Mutating a minibinder against Elongin-A

The target is Elongin-A from Malassezia.

Target sequence: MCRRALYDVGDMPYRVAAPLLQQCRPDQLRMIEDASPHLLEYSDELWHRACLRDFSELRKLHEDGTLPTPSSWRDLYRVRA

Starting binder sequence: PDFRLEPVPEKDSFRVVDENGNVTNPPGGEVIEISPELFDIYLLAANRYFIEVEGDESFRSRYDRVLARYRARQAQ

The predicted pose of the binder on its target:
């Protein structure tokens, strides 16, 4: 169940929200994006960081240059979690 | 609320400082659970920074909306 009212950034530009979003857990980040879809165009970089932080196999493949760039790091995170 | 935003250049980030000089959020890097209160405190400080330091009045309506939400939460 999403609690959109508690984590709604409204129409805040991504540049202003980004430092806060960088500190959010993946489940919180997803809730915020669900409430403020305008962020999705820019926030995939945060999911990229989350993938490499949370999944050592992905980090190793990335460092080795053998990890194909996904179309969405957000979707990759969801599949691997 | 009397929070201000301070840059943390070495982390390409900001910290929120209260009236007593206490830091209320960690500078970037660490993943934490952010309470709804901390969320609004950051947004208030950030919008005020752009209004007062950058002179961008377009952030004032955003500031007012977040402030109203923050105060409603405190009054429950």

Every structure and every change in binding described here is computed, not measured.

The first variant changes binder Phe14 to Trp, Glu33 to Phe and Phe39 to Tyr. On the target, Phe14 grazes Pro19, Glu33 forms a salt bridge with Arg25, and Phe39 nestles among Tyr7, Val9, Leu20 and Ile32. Together, the changes sharply decrease predicted affinity. No reliable bound structure emerges. A hydroxyl may suit the nonpolar pocket poorly, but the three effects cannot be separated.

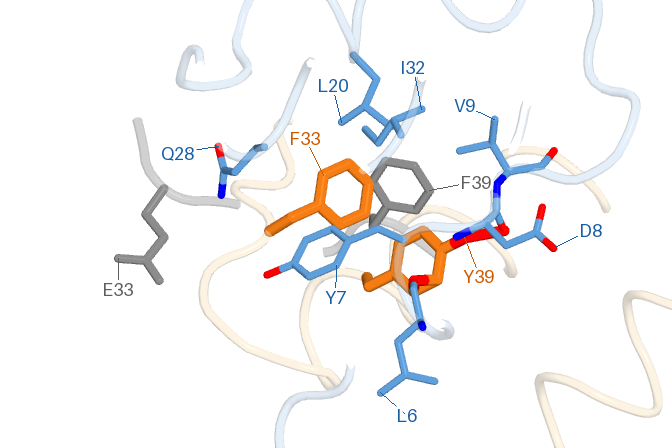
Phe39 to Tyr and Glu33 to Phe near target Tyr7, Val9, Leu20 and Gln28, with old side chains gray, new ones orange and target residues blue. Dashes in these pictures mark polar contacts in a single prediction; some don't hold up in repeat predictions, and the text doesn't count them.

The starting design remains the parent sequence, which only an improved variant replaces. Pro26 to Ser alters a binder loop residue that rests on target Gln23 and hydrogen bonds to it through the backbone. Judged against the parent sequence, it confers greatly diminished predicted binding. The binder's placement becomes uncertain, perhaps because proline's rigid ring holds this loop in shape.

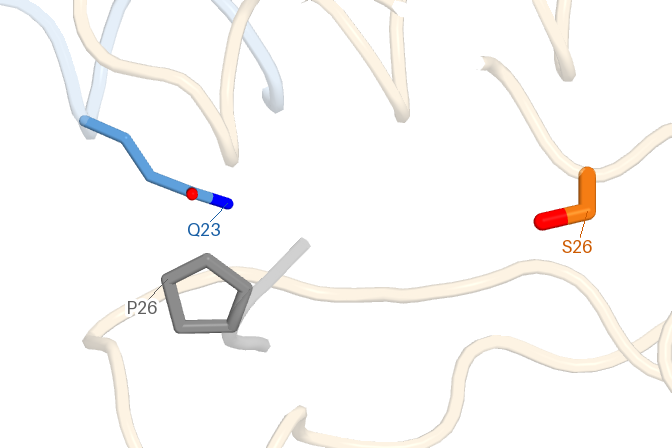
Pro26 to Ser, overlaid on the parent pose beside target Gln23.

Next come Glu33 to Ser, Leu43 to Glu and Arg69 to Pro. Binder Glu33 pairs with target Arg25, Leu43 in the first helix touches target Val9 and Met12, and Arg69 in the second hydrogen bonds to the backbone of target Asp8. With these mutations, the binder is expected to bind far less tightly. No dependable complex results. Charge on a hydrophobic patch and proline in a helix are both plausible causes.

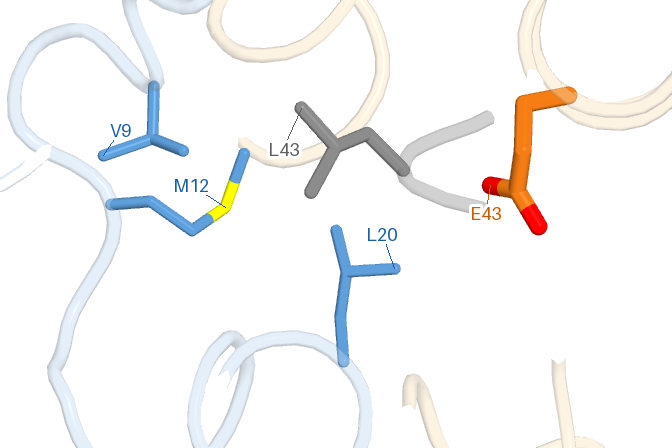
Leu43 to Glu, overlaid on the parent pose near target Val9, Met12 and Leu20.

Glu33 to Lys reverses the charge of the binder loop residue paired with target Arg25. The mutant looks like a large step backward in predicted binding. Its contacts cannot be assigned, but repulsion between lysine and arginine is a reasonable inference.

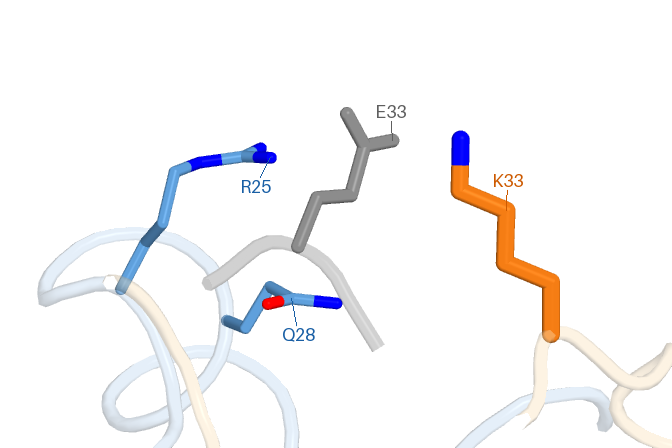
Glu33 to Lys, overlaid on the parent pose near target Arg25 and Gln28.

Phe39 to Leu changes the binder's first helix where it meets target Tyr7, Val9, Leu20 and Ile32. This variant's affinity is estimated to be far lower than that of the parent sequence. It finds no convincing placement. Leucine is hydrophobic too, so the pocket probably depends on the size and flat shape of the phenyl ring.

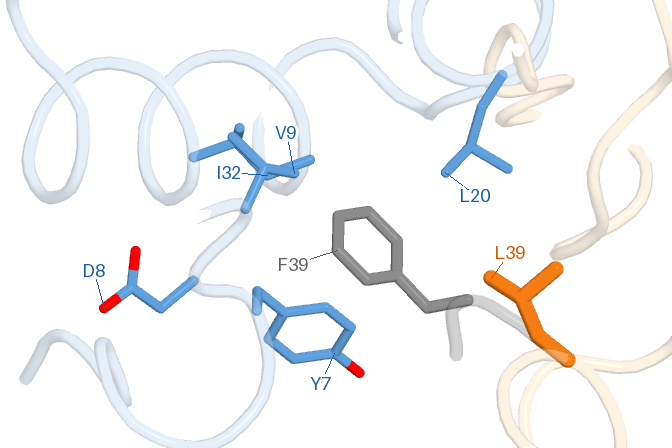
Phe39 to Leu, overlaid on the parent pose among target Tyr7, Val9, Leu20 and Ile32.

Another variant combines Glu33 to Ala, Phe39 to Ala and Leu43 to Gln. On the target, the original residues meet Arg25, the pocket around Leu20, and Val9 and Met12, respectively. Once these mutations are made, the modelled interaction is severely undermined. The bound arrangement is unresolved, possibly because so much nonpolar surface disappears at once.

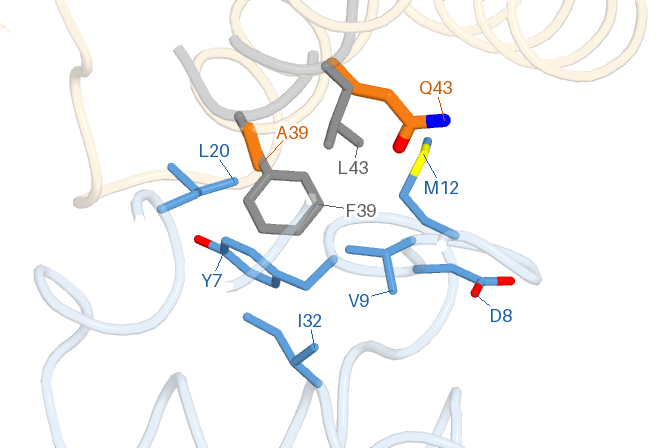
Leu43 to Gln and Phe39 to Ala, overlaid on the parent pose near target Val9, Met12 and Leu20.

Asn47 to Lys affects a residue in the binder's first helix that only brushes target Met12. The change greatly decreases predicted affinity. No trustworthy complex is available, and that faint contact hardly explains the loss. A longer, charged side chain may be unwelcome beside this nonpolar surface.

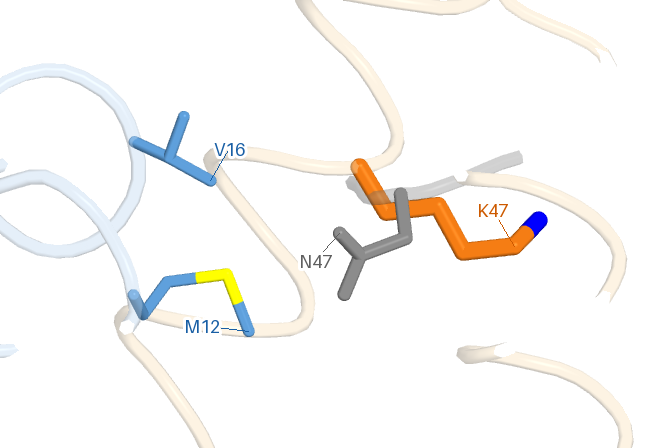
Asn47 to Lys, overlaid on the parent pose near target Met12 and Val16.

Now consider Leu43 to Ala, Phe50 to Asp and Arg69 to Tyr. On the target, Leu43 covers Val9 and Met12, Phe50 lies against Arg15 and Val16, and Arg69 reaches the Asp8 backbone. Judged against the parent sequence, the trio confers much poorer computed binding. The new contacts are uncertain. Lost hydrophobic packing could be responsible, though no single mutation can be blamed.

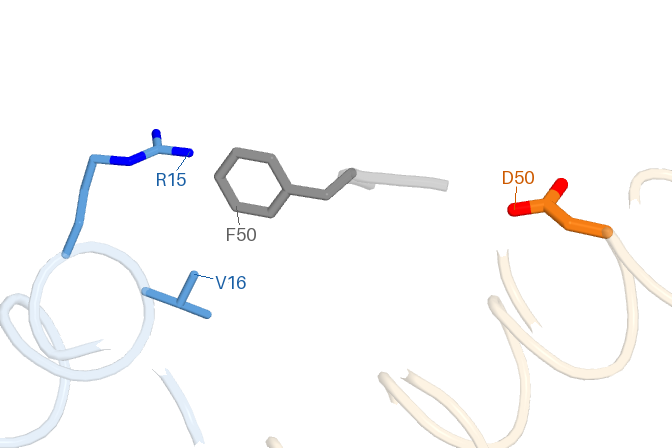
Phe50 to Asp, overlaid on the parent pose near target Arg15 and Val16.

Gly29 to Asp adds a side chain at a binder loop position with no lasting target contact. With it, the binder is expected to bind more tightly, and this variant becomes the parent sequence. Asp29 only skims target Gln22 and Gln23, but binder Gly28 gains a backbone hydrogen bond to Gln23. The benefit may come from a shift in the loop.

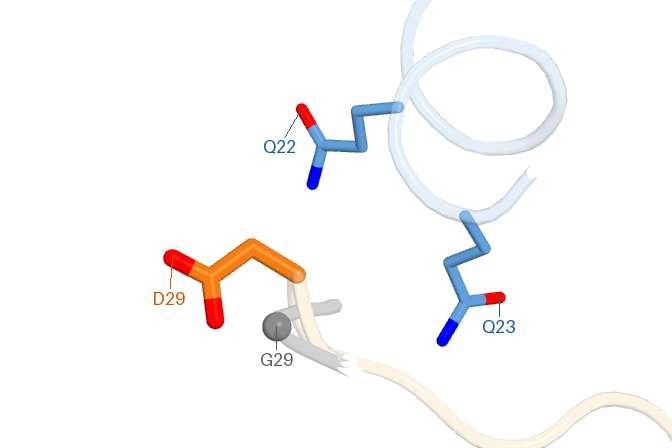
Gly29 to Asp beside target Gln22 and Gln23.

Thr24 to Leu changes another binder loop residue lacking a regular partner on the target. The mutant looks like an improvement in predicted binding and is carried forward. Leu24 also stays clear of the target, so contacts do not explain the gain.

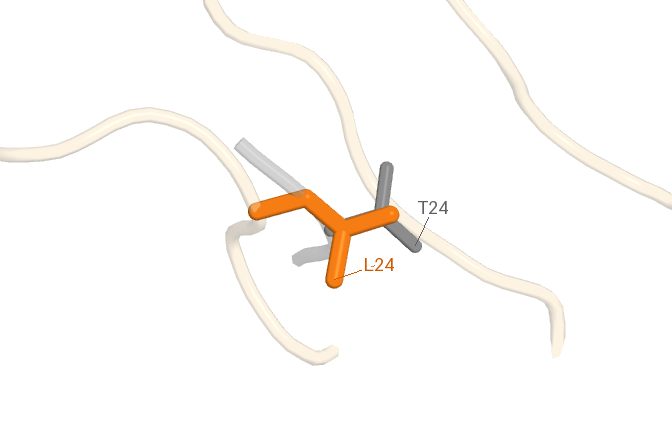
Thr24 to Leu, with no target residue near enough to draw.

Asp29 to Gly restores the binder's glycine where aspartate now lightly touches target Gln22 and Arg49. The variant's affinity is estimated to be lower than that of the parent sequence, so Asp29 stays. Gly29 grazes target Gln22 and Gln23, while binder Val31 loses its packing against target Arg53. Aspartate may help position this version of the loop.

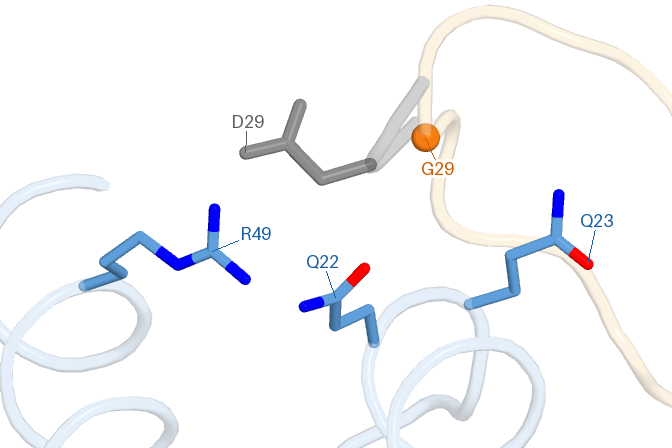
Asp29 to Gly near target Gln22, Gln23 and Arg49.

Leu5 to Met lies in the binder's first strand, just within reach of target Val16. Once it is made, the modelled interaction is weakened. Methionine keeps the same marginal contact, so the interface offers no clear explanation.

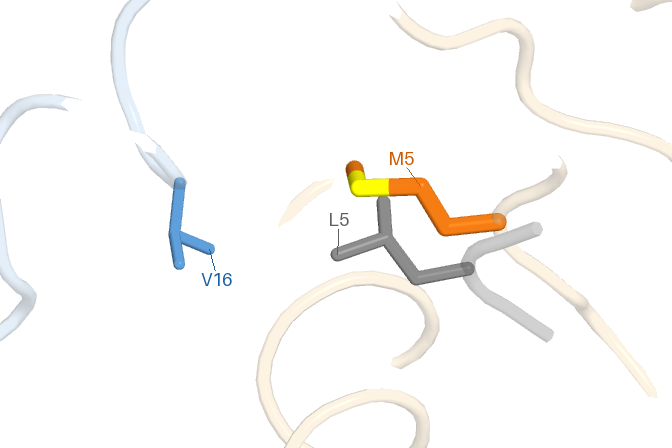
Leu5 to Met beside target Val16.

Val31 to Trp enlarges a binder loop residue that sits against target Arg25 and Arg53. The change steeply decreases predicted affinity. No well-defined complex emerges, perhaps because the bulky indole cannot fit where valine does.

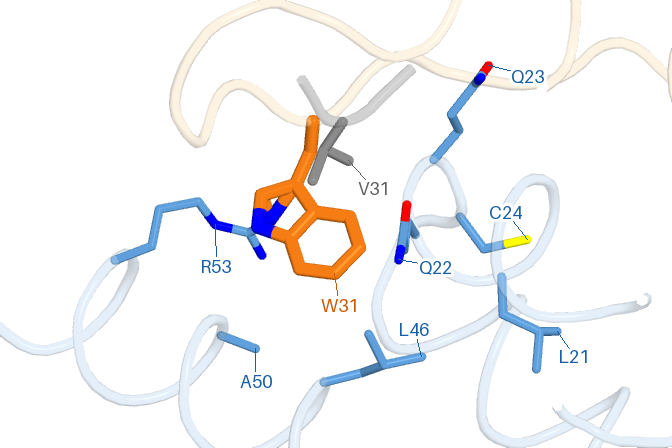
Val31 to Trp near target Gln23, Cys24 and Arg53.

Phe50 to Leu replaces a ring in the binder's first helix that now rests on target Pro13 and Val16. Judged against the parent sequence, it confers improved predicted binding and is kept. Leu50 retains both partners, binder Glu54 gains a salt bridge with target Arg15, and binder Phe59 settles against target Asp11 and Met12. A smaller hydrophobic residue may let its neighbors approach more closely.

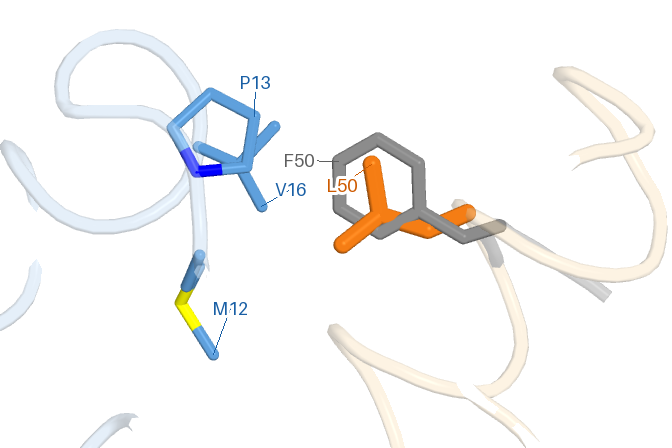
Phe50 to Leu near target Met12, Pro13 and Val16.

Glu54 to Asp shortens the binder side chain paired with target Arg15. With it, the binder is expected to bind about as tightly, and the parent sequence keeps Glu54. The salt bridge survives, suggesting that either acid serves. Binder Phe59 gains contact with target Pro13, while contacts with target Asp8, Gln28 and Ile32 are lost elsewhere.

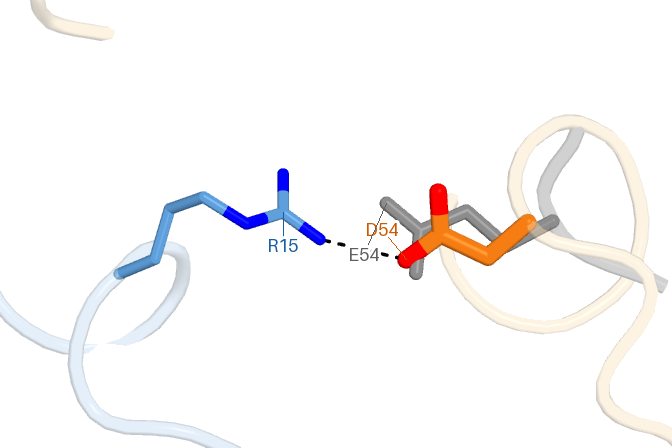
Glu54 to Asp beside target Arg15.

Asn25 to Phe, Gly28 to Ile and Asp29 to Gly arrive together in one binder loop. Asn25 and Gly28 brush target Gln23, and Asp29 brushes target Gln22. The mutant looks like a step forward in predicted binding and becomes the parent sequence. Phe25 lies against target Pro19, Leu20 and Gln23, Ile28 remains peripheral, and the Gly29 backbone hydrogen bonds to Gln23. Binder Val31 trades target Arg53 for Gln23 and Cys24, and binder Ile32 gains a backbone hydrogen bond with target Arg25. Binder Glu33 loses its salt bridge, and binder Arg62 its hydrogen bond to target Asp8. New packing and backbone pairing may outweigh these losses, but no mutation is isolated. Notice that Asp29 to Gly was unfavorable alone: its cost may be offset here or depend on its neighbors.

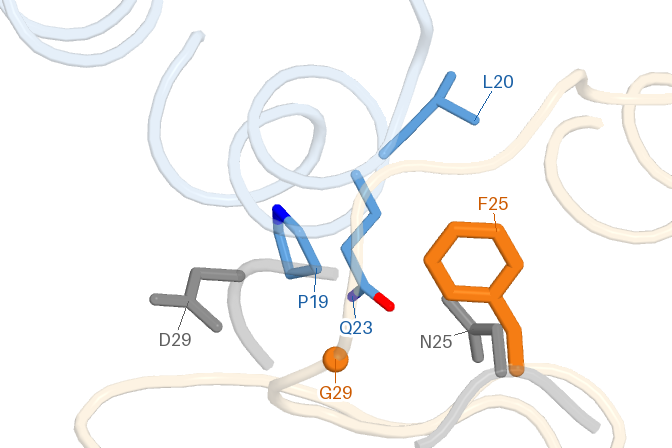
Asn25 to Phe and Asp29 to Gly near target Pro19, Leu20 and Gln23.

Glu30 to Asp, Ala46 to Lys and Arg69 to Lys span the binder's loop and both helices. On the target, Glu30 skims Gln23, Ala46 meets Met12, and Arg69 now leans on Leu6. The variant's affinity is estimated to be far lower than that of the parent sequence. Its placement is unreliable. Lys46 may crowd the methionine with a charged group, though the other mutations could contribute.

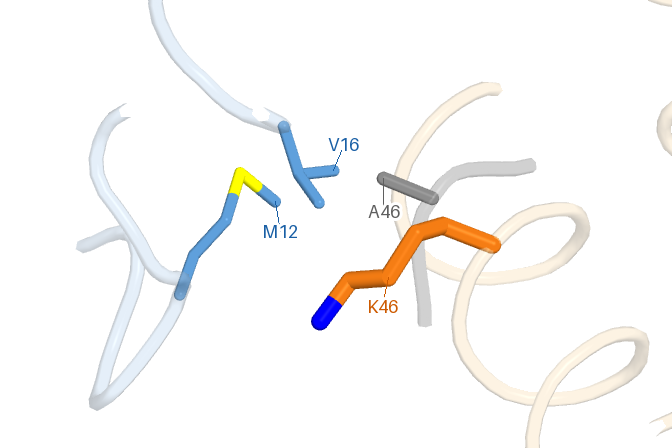
Ala46 to Lys near target Met12 and Val16.

The best design overall carries Thr24 to Leu, Asn25 to Phe, Gly28 to Ile and Phe50 to Leu, with position 29 back at glycine. It is predicted to bind far better than the start, through a confidently modelled interface.

Final binder sequence: PDFRLEPVPEKDSFRVVDENGNVLFPPIGEVIEISPELFDIYLLAANRYLIEVEGDESFRSRYDRVLARYRARQAQ

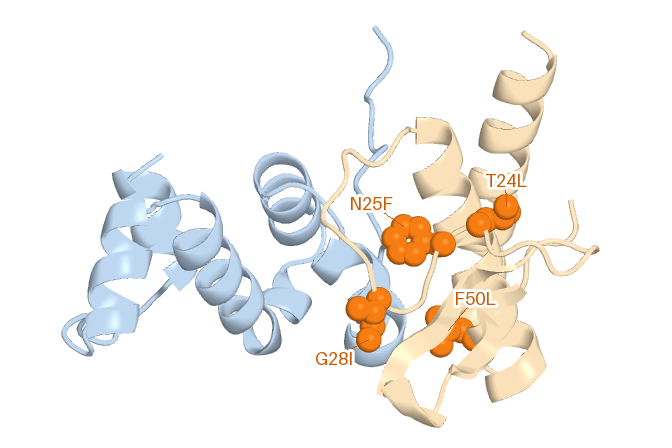
The final complex, with the target pale blue, the binder pale orange and side chains that differ from the start as orange spheres.

The predictions favor a binder that covers the target's nonpolar surface with closely fitted side chains. In the binder's first helix, that means phenylalanine at 39, leucine at 43, a small alanine at 46 and leucine over phenylalanine at 50, although only 39 and 50 are tested alone. Binder Tyr42 and Phe59 extend this packing, and either acid at 54 pairs with target Arg15.

Along target Gln23 to Arg25, the predictions favor backbone hydrogen bonds from binder positions 26, 29 and 32, with proline at 26 and a compact valine at 31. They also favor Leu24, for unclear reasons, and Phe25 in company with Ile28 and Gly29. They argue against lysine at 33 or 47, tryptophan at 31, methionine at 5 and, less certainly, charged residues at 43, 46 and 50.